# Fitting a helical minibinder to a Pseudomonas integrase

How do you cover a greasy patch of protein while accommodating the charges around it? The target here, a site-specific integrase from Pseudomonas, presents a largely helical surface where methionines and aromatic rings lie among arginines and carboxylates. The binder is a 70-residue minibinder with three helices.

Target sequence: MQPGKHSTAIYAAYFEFAFYTGMRPGEIAALRWDEVDKERRLAHVCRIVVDKVIEERTKTKSARTVMLNSRALNALRVAEEVATLRRSQKKRMQRDSPYIFPPTRISEYLQQASLTDKFFKVAVEDLGLRGRRQYNCRHTYATMCLMAGMNPAFIANQLGHSVQMLLSTYAKWINSSTDWGELDKLETKLIGTKLVRPESSPL

Starting binder: MSRSEAEKQLEEITDMRAVRRRHRENKRAIRRSRSLSPEEKRREIEGLERMHRIILAFMRAYSRARRAAR

Folding the sequences together gives this model.
Amino acid sequence: MQPGKHSTAIYAAYFEFAFYTGMRPGEIAALRWDEVDKERRLAHVCRIVVDKVIEERTKTKSARTVMLNSRALNALRVAEEVATLRRSQKKRMQRDSPYIFPPTRISEYLQQASLTDKFFKVAVEDLGLRGRRQYNCRHTYATMCLMAGMNPAFIANQLGHSVQMLLSTYAKWINSSTDWGELDKLETKLIGTKLVRPESSPL
Amino acid sequence: MSRSEAEKQLEEITDMRAVRRRHRENKRAIRRSRSLSPEEKRREIEGLERMHRIILAFMRAYSRARRAAR
């Protein structure tokens, strides 16, 4: 593997992880191996890449713990396989990047989300989703979770949103979904009101 | 939500068969609704179909990107 060549496998793993966690692009770029507990299926999101630089979020309201499903874990396994391959191709002992998704052998982390946008845009355009960006993975993740009838407070935490922001953005889907929610809306206890239709807007 | 419930629900969105089953169940619930007018049911079904196509398109885009891993 040439040192400066971008890894398609890392980009594919990055997108699988984004699609199944709903994390922001910069949060994924800044995620480290020591922040993931594969046995407990948790990721501690406490860093973000902004303008090519890592910013710490520890002990702020923006840090959170994200639960990982089997597809998110599969993405981590693929990223680990790439890291192992990179190690096996060195003649001398070298330290691994502490970050999960380094785009090349010489770059420790993805400094610009725009690089992954270009890769993703080509794949999306072949399917007729013109103008879509990788942050749409978050939107799709949120929509899948809401349509599956998941708890809005839990979804908001996964995304790093307040419950208010989630509800104002996606209220339509919360109130129109699923047979198990029609008679006894448990979400009324969570949001403090009974919602009949998503026609209301919190303007 | 218990941790066990959250893990189960998060796993359901990784399985194409479960995603398709949930889509059918959501459409069925709309059709059986007693609080929605026929026009409201059509709009909700149309919205569900649009979102389902978007979800499938993103899943295919990911698969394409994975196959292009060289």

Every structure and binding outcome below is a computed prediction, not a measurement. Each trial makes substitutions in the best binder so far, called the reference.

## Trial 1: glutamine 9 to isoleucine, glutamate 44 to threonine

In helix 1, binder Gln9 rests on target Met150, while Glu44 in helix 3 has no steady partner. Predicted affinity for the pair is compromised, so the starting design stays.

The variant has no reliable bound position, leaving no contacts to explain the loss or assign it to either substitution.

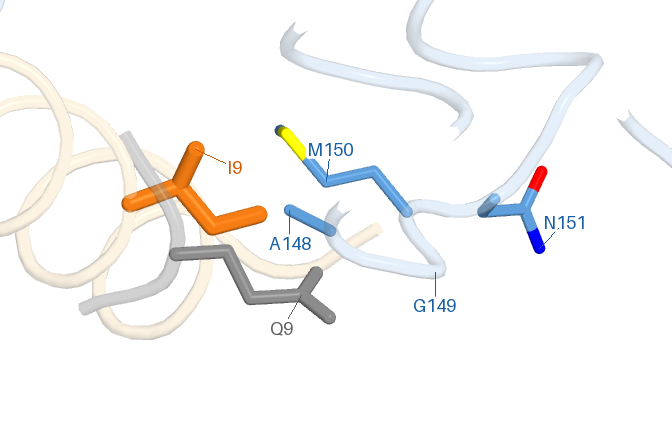
Glutamine 9 (old, gray) to isoleucine (new, orange), overlaid on the earlier pose near target Met150 and Asn151 (blue). The close-ups each come from a single predicted structure, whose polar contacts are dashed; the description keeps to bonds found in a majority of the models.

## Trial 2: methionine 51 to arginine

Binder Met51, in helix 3, lies against target Thr143, Met147 and Trp173. The prediction is a large improvement on the reference, and Arg51 is carried forward.

Arginine keeps Thr143 and Trp173 but gains no salt bridge, so the contacts do not explain the size of the gain. The position may prefer a long side chain with a water-friendly tip.

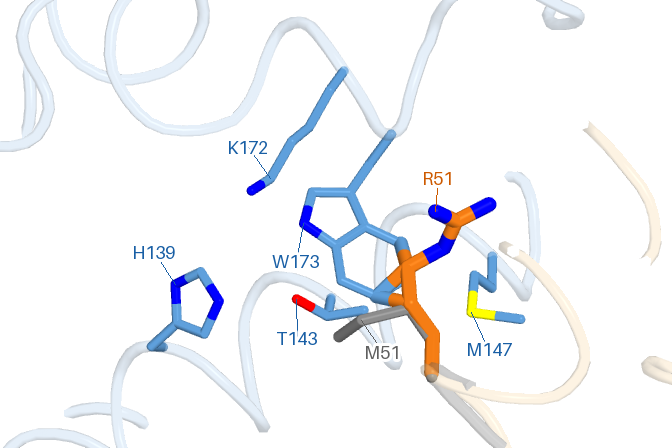
Methionine 51 to arginine, beside target Thr143, Met147 and Trp173.

## Trial 3: threonine 14 to glutamate

Binder Thr14, in helix 1, nestles against target Tyr20, Asn69 and Arg71. Swapped into the reference, glutamate severely impairs predicted binding and is dropped.

No dependable bound arrangement emerges. Despite the nearby arginine, this spot may be too snug for a longer side chain whose charge needs water.

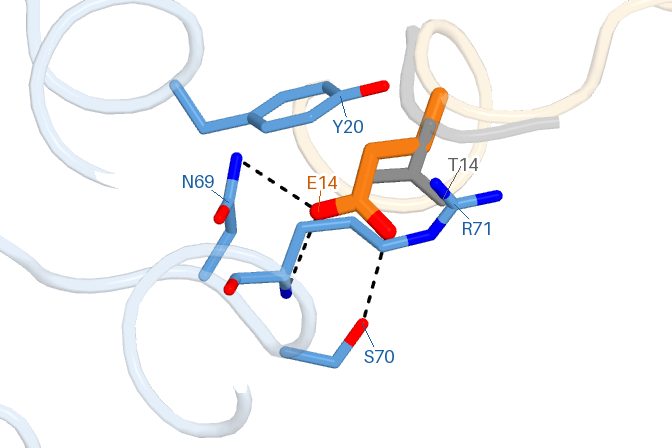
Threonine 14 to glutamate, near target Tyr20, Asn69 and Arg71.

## Trial 4: threonine 14 to lysine, arginine 51 to glutamate

Binder Thr14 again starts against target Tyr20, Asn69 and Arg71, and binder Arg51 against Thr143 and Trp173. For this pair, the model expects binding to fall sharply. The reference stands.

The binder's placement is again uncertain. Both charges at position 14 now accompany large losses, which casts suspicion on lysine, though this trial alone cannot separate the substitutions.

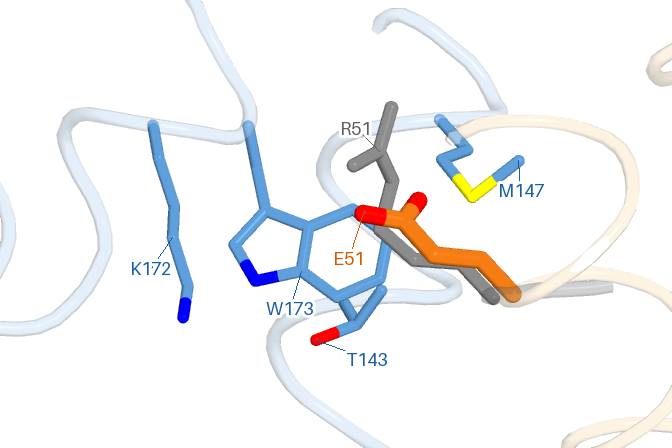
Arginine 51 to glutamate, overlaid on the earlier pose near target Thr143, Met147 and Trp173.

## Trial 5: arginine 3 to tyrosine, tyrosine 62 to serine

Binder Arg3, in helix 1, hydrogen-bonds to the backbone of target Arg40, bringing like charges together. Binder Tyr62, in helix 3, leans on target Glu16 and Arg71. This variant is a stronger predicted binder and becomes the reference.

Tyr3 keeps the hydrogen bond and meets target Met67. Ser62 touches target Phe15, and binder Arg66 gains a salt bridge to Glu16. Relieved repulsion and room for that bridge are both plausible causes, but neither substitution is tested alone.

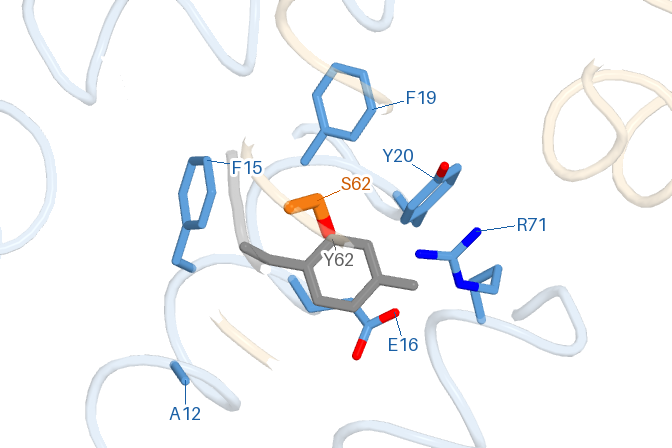
Tyrosine 62 to serine, among target Phe15, Glu16 and Arg71.

## Trial 6: arginine 51 to glutamate

Binder Arg51 still sits against target Thr143 and Trp173. Predicted affinity with the charge reversed is improved, and Glu51 joins the reference.

Glutamate contacts target Met147 and Trp173, while binder Leu48 reaches Trp173 and binder Ile54 meets target Tyr135. Since either charge works here, the gain may reflect how helix 3 settles. The result also points to Lys14 as the likely problem in trial 4, although the background differs.

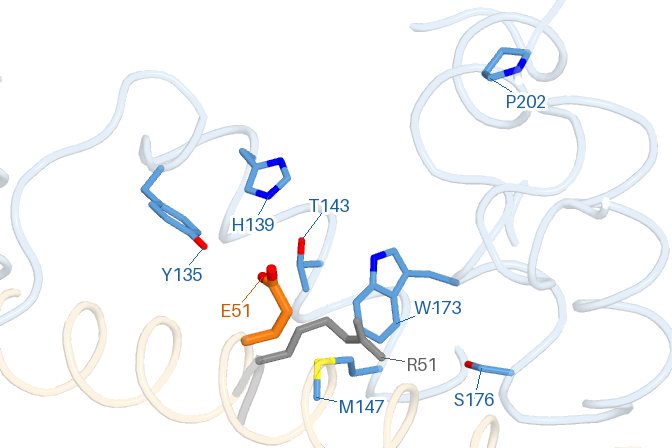
Arginine 51 to glutamate, with target Tyr135, Met147 and Trp173.

## Trial 7: methionine 1 to glutamine

Met1, at the binder's tip, touches target Asn151 and Phe154. The prediction is essentially no change from the reference, which keeps methionine.

Gln1 makes no lasting contact, suggesting that this terminal packing contributes little.

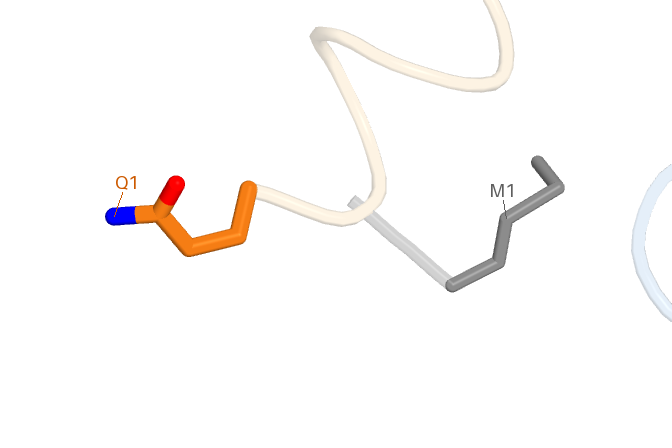
Methionine 1 to glutamine, with the old binder overlaid on the new pose and no target residue close enough to draw.

## Trial 8: arginine 67 to glycine

Binder Arg67, late in helix 3, has no steady contact with the target. Placed in the reference, glycine impairs modelled binding and is not kept.

Gly67 has no partner either. The salt bridge from binder Arg64 to target Asp126 disappears, perhaps a symptom of flexible glycine loosening the helix end.

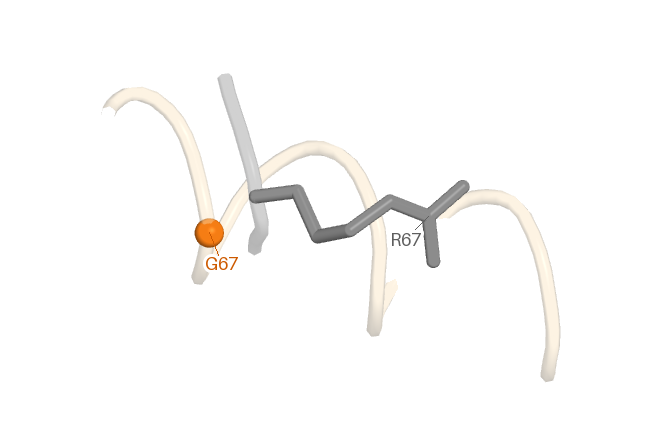
Arginine 67 to glycine, with no target residue close enough to draw.

## Trial 9: leucine 10 to glycine

Binder Leu10, in helix 1, fits against target Met67, Met150 and Phe154, and its backbone hydrogen-bonds to Asn69. For glycine, the model expects binding to fall steeply, so leucine stays.

The backbone bond survives, but the side-chain packing vanishes, and binder Ala6 loses Met67 too. Glycine probably leaves a hydrophobic hollow unfilled and may also weaken the helix.

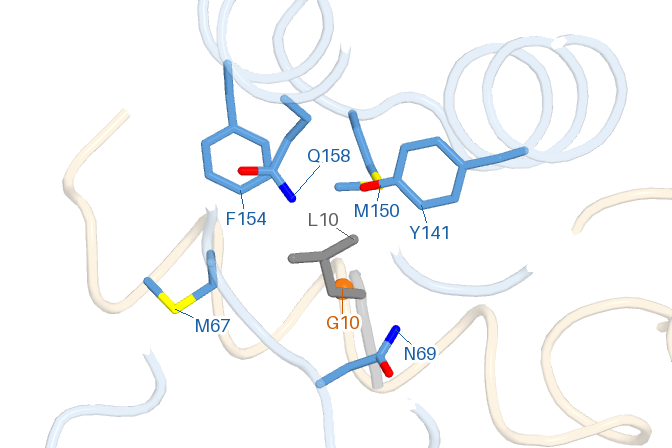
Leucine 10 to glycine, facing target Met67, Met150 and Phe154.

## Trial 10: glutamate 11 to glutamine

Binder Glu11, in helix 1, forms a salt bridge with target Arg41 and hydrogen-bonds to Ser70's backbone and side chain. The variant is predicted to bind about equally well, and the reference is unchanged.

Glutamine loses the bridge but preserves the Ser70 bonds, so the charge appears dispensable.

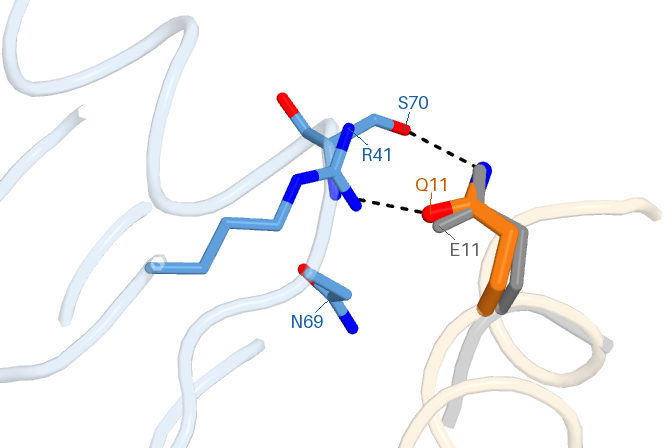
Glutamate 11 to glutamine, beside target Arg41 and Ser70.

## Trial 11: alanine 57 to aspartate

Binder Ala57, in helix 3, touches target Leu127. Predicted affinity with aspartate is about unaltered, and alanine remains.

Asp57 contacts target Leu129 and forms a salt bridge with Arg132. The cost of stripping water from the charges may cancel their attraction.

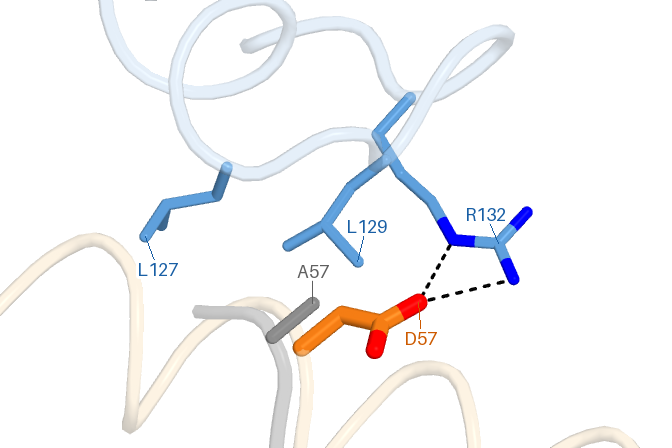
Alanine 57 to aspartate, near target Leu127, Leu129 and Arg132.

## Trial 12: glutamine 9 to alanine

Binder Gln9 lies on target Met150. Computed binding shows no real change from the reference, which retains glutamine.

Alanine still reaches Met150, so the amide seems unnecessary. Branched isoleucine might fit less well, but trial 1 does not isolate it.

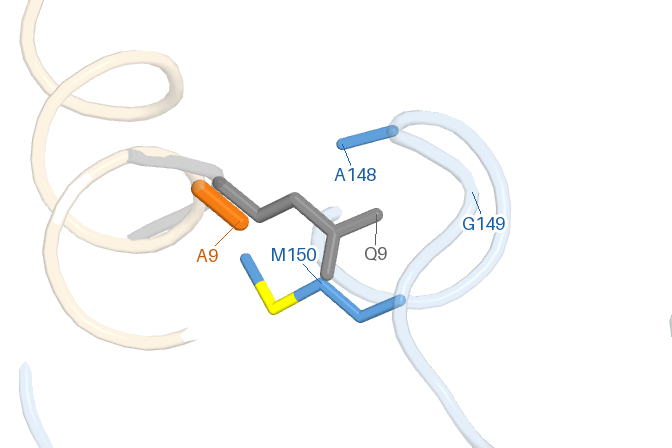
Glutamine 9 to alanine, next to target Gly149 and Met150.

## Trial 13: arginine 70 to glutamine

Arg70, the binder's terminal residue, hydrogen-bonds through its backbone to target Lys5. Swapping in glutamine does not appreciably alter predicted binding, and it is not adopted.

Gln70 only grazes target Arg77. This end of the chain probably supplies little grip.

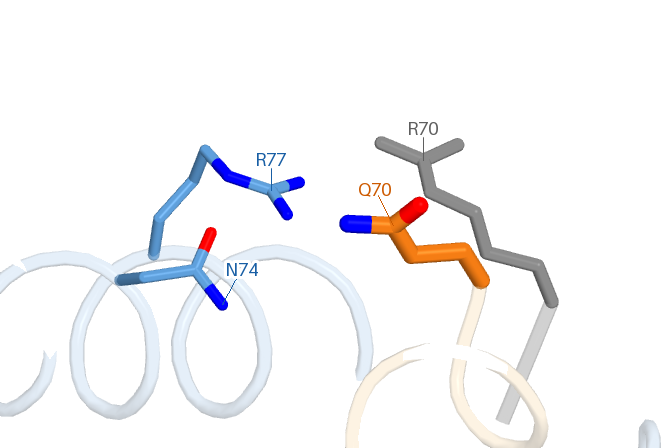
Arginine 70 to glutamine, near target Asn74 and Arg77.

## Trial 14: glutamate 11 to asparagine, methionine 59 to glycine

Binder Glu11 engages target Arg41 and Ser70, while binder Met59, in helix 3, rests on target Phe19. The model expects binding to fall a long way, and neither substitution is kept.

Asn11 retains only the bond to Ser70's backbone, and Gly59 merely brushes target Phe19 and Tyr20. Shorter reach, lost hydrophobic packing and a floppier helix could each contribute.

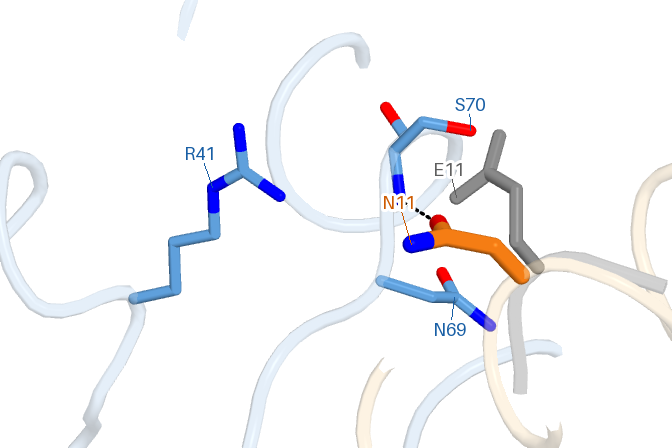
Glutamate 11 to asparagine, beside target Arg41 and Ser70.

## Trial 15: glutamate 44 to glutamine

Binder Glu44 makes glancing contact with target Lys172. The variant is predicted to be about as effective a binder, so the reference stands.

Gln44 has no steady partner. The bridge from binder Arg64 to target Asp126 also disappears, suggesting that its loss alone does not explain trial 8.

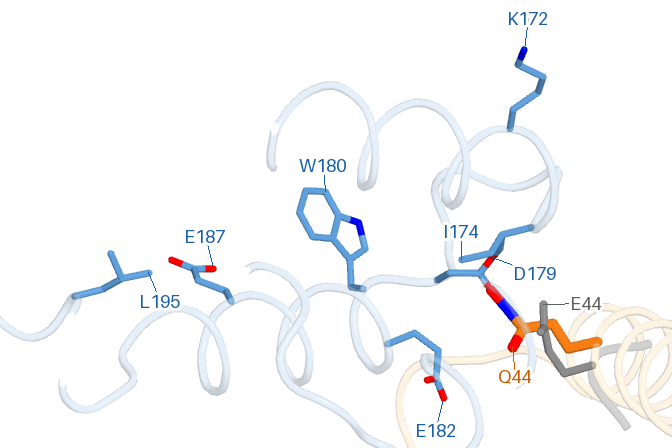
Glutamate 44 to glutamine, with target Lys172, Ile174 and Asp179.

## The resulting design

The best design comes from trial 6. It differs from the start by arginine 3 to tyrosine, methionine 51 to glutamate and tyrosine 62 to serine. Its interface is confidently modelled, and its predicted binding is far better.

Final binder: MSYSEAEKQLEEITDMRAVRRRHRENKRAIRRSRSLSPEEKRREIEGLEREHRIILAFMRASSRARRAAR

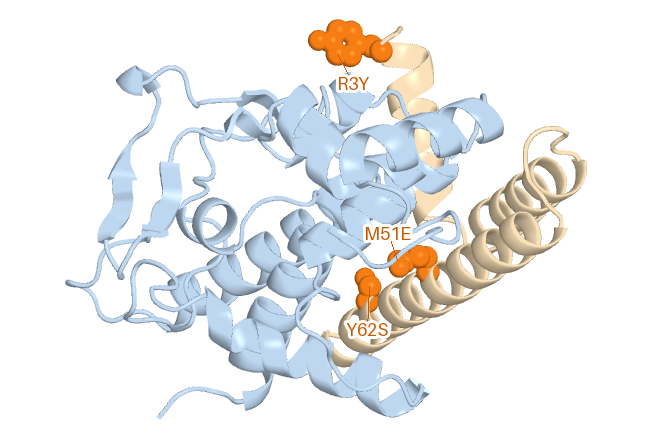
The final complex, with the target pale blue, the binder pale orange and the substituted side chains as orange spheres.

## What this target wants

On binder helix 1, the predictions favor a substantial hydrophobic side chain at position 10, against target Met67, Met150 and Phe154. They also favor compact, uncharged threonine at 14, and glutamate or glutamine at 11 to hydrogen-bond with target Ser70.

On helix 3, they favor a long, charged side chain at 51 beside target Trp173, with glutamate the best tried. Binder Ser62 is favored together with Tyr3. Binder Ile55, Phe58 and Met59 cover the hydrophobic surface around target Met144 and Phe19, though none is tested alone.

The predictions argue against charge at position 14 and against glycine in the helices, even away from the interface. The binder's terminal residues tolerate the substitutions tried, and an extra salt bridge need not improve predicted binding.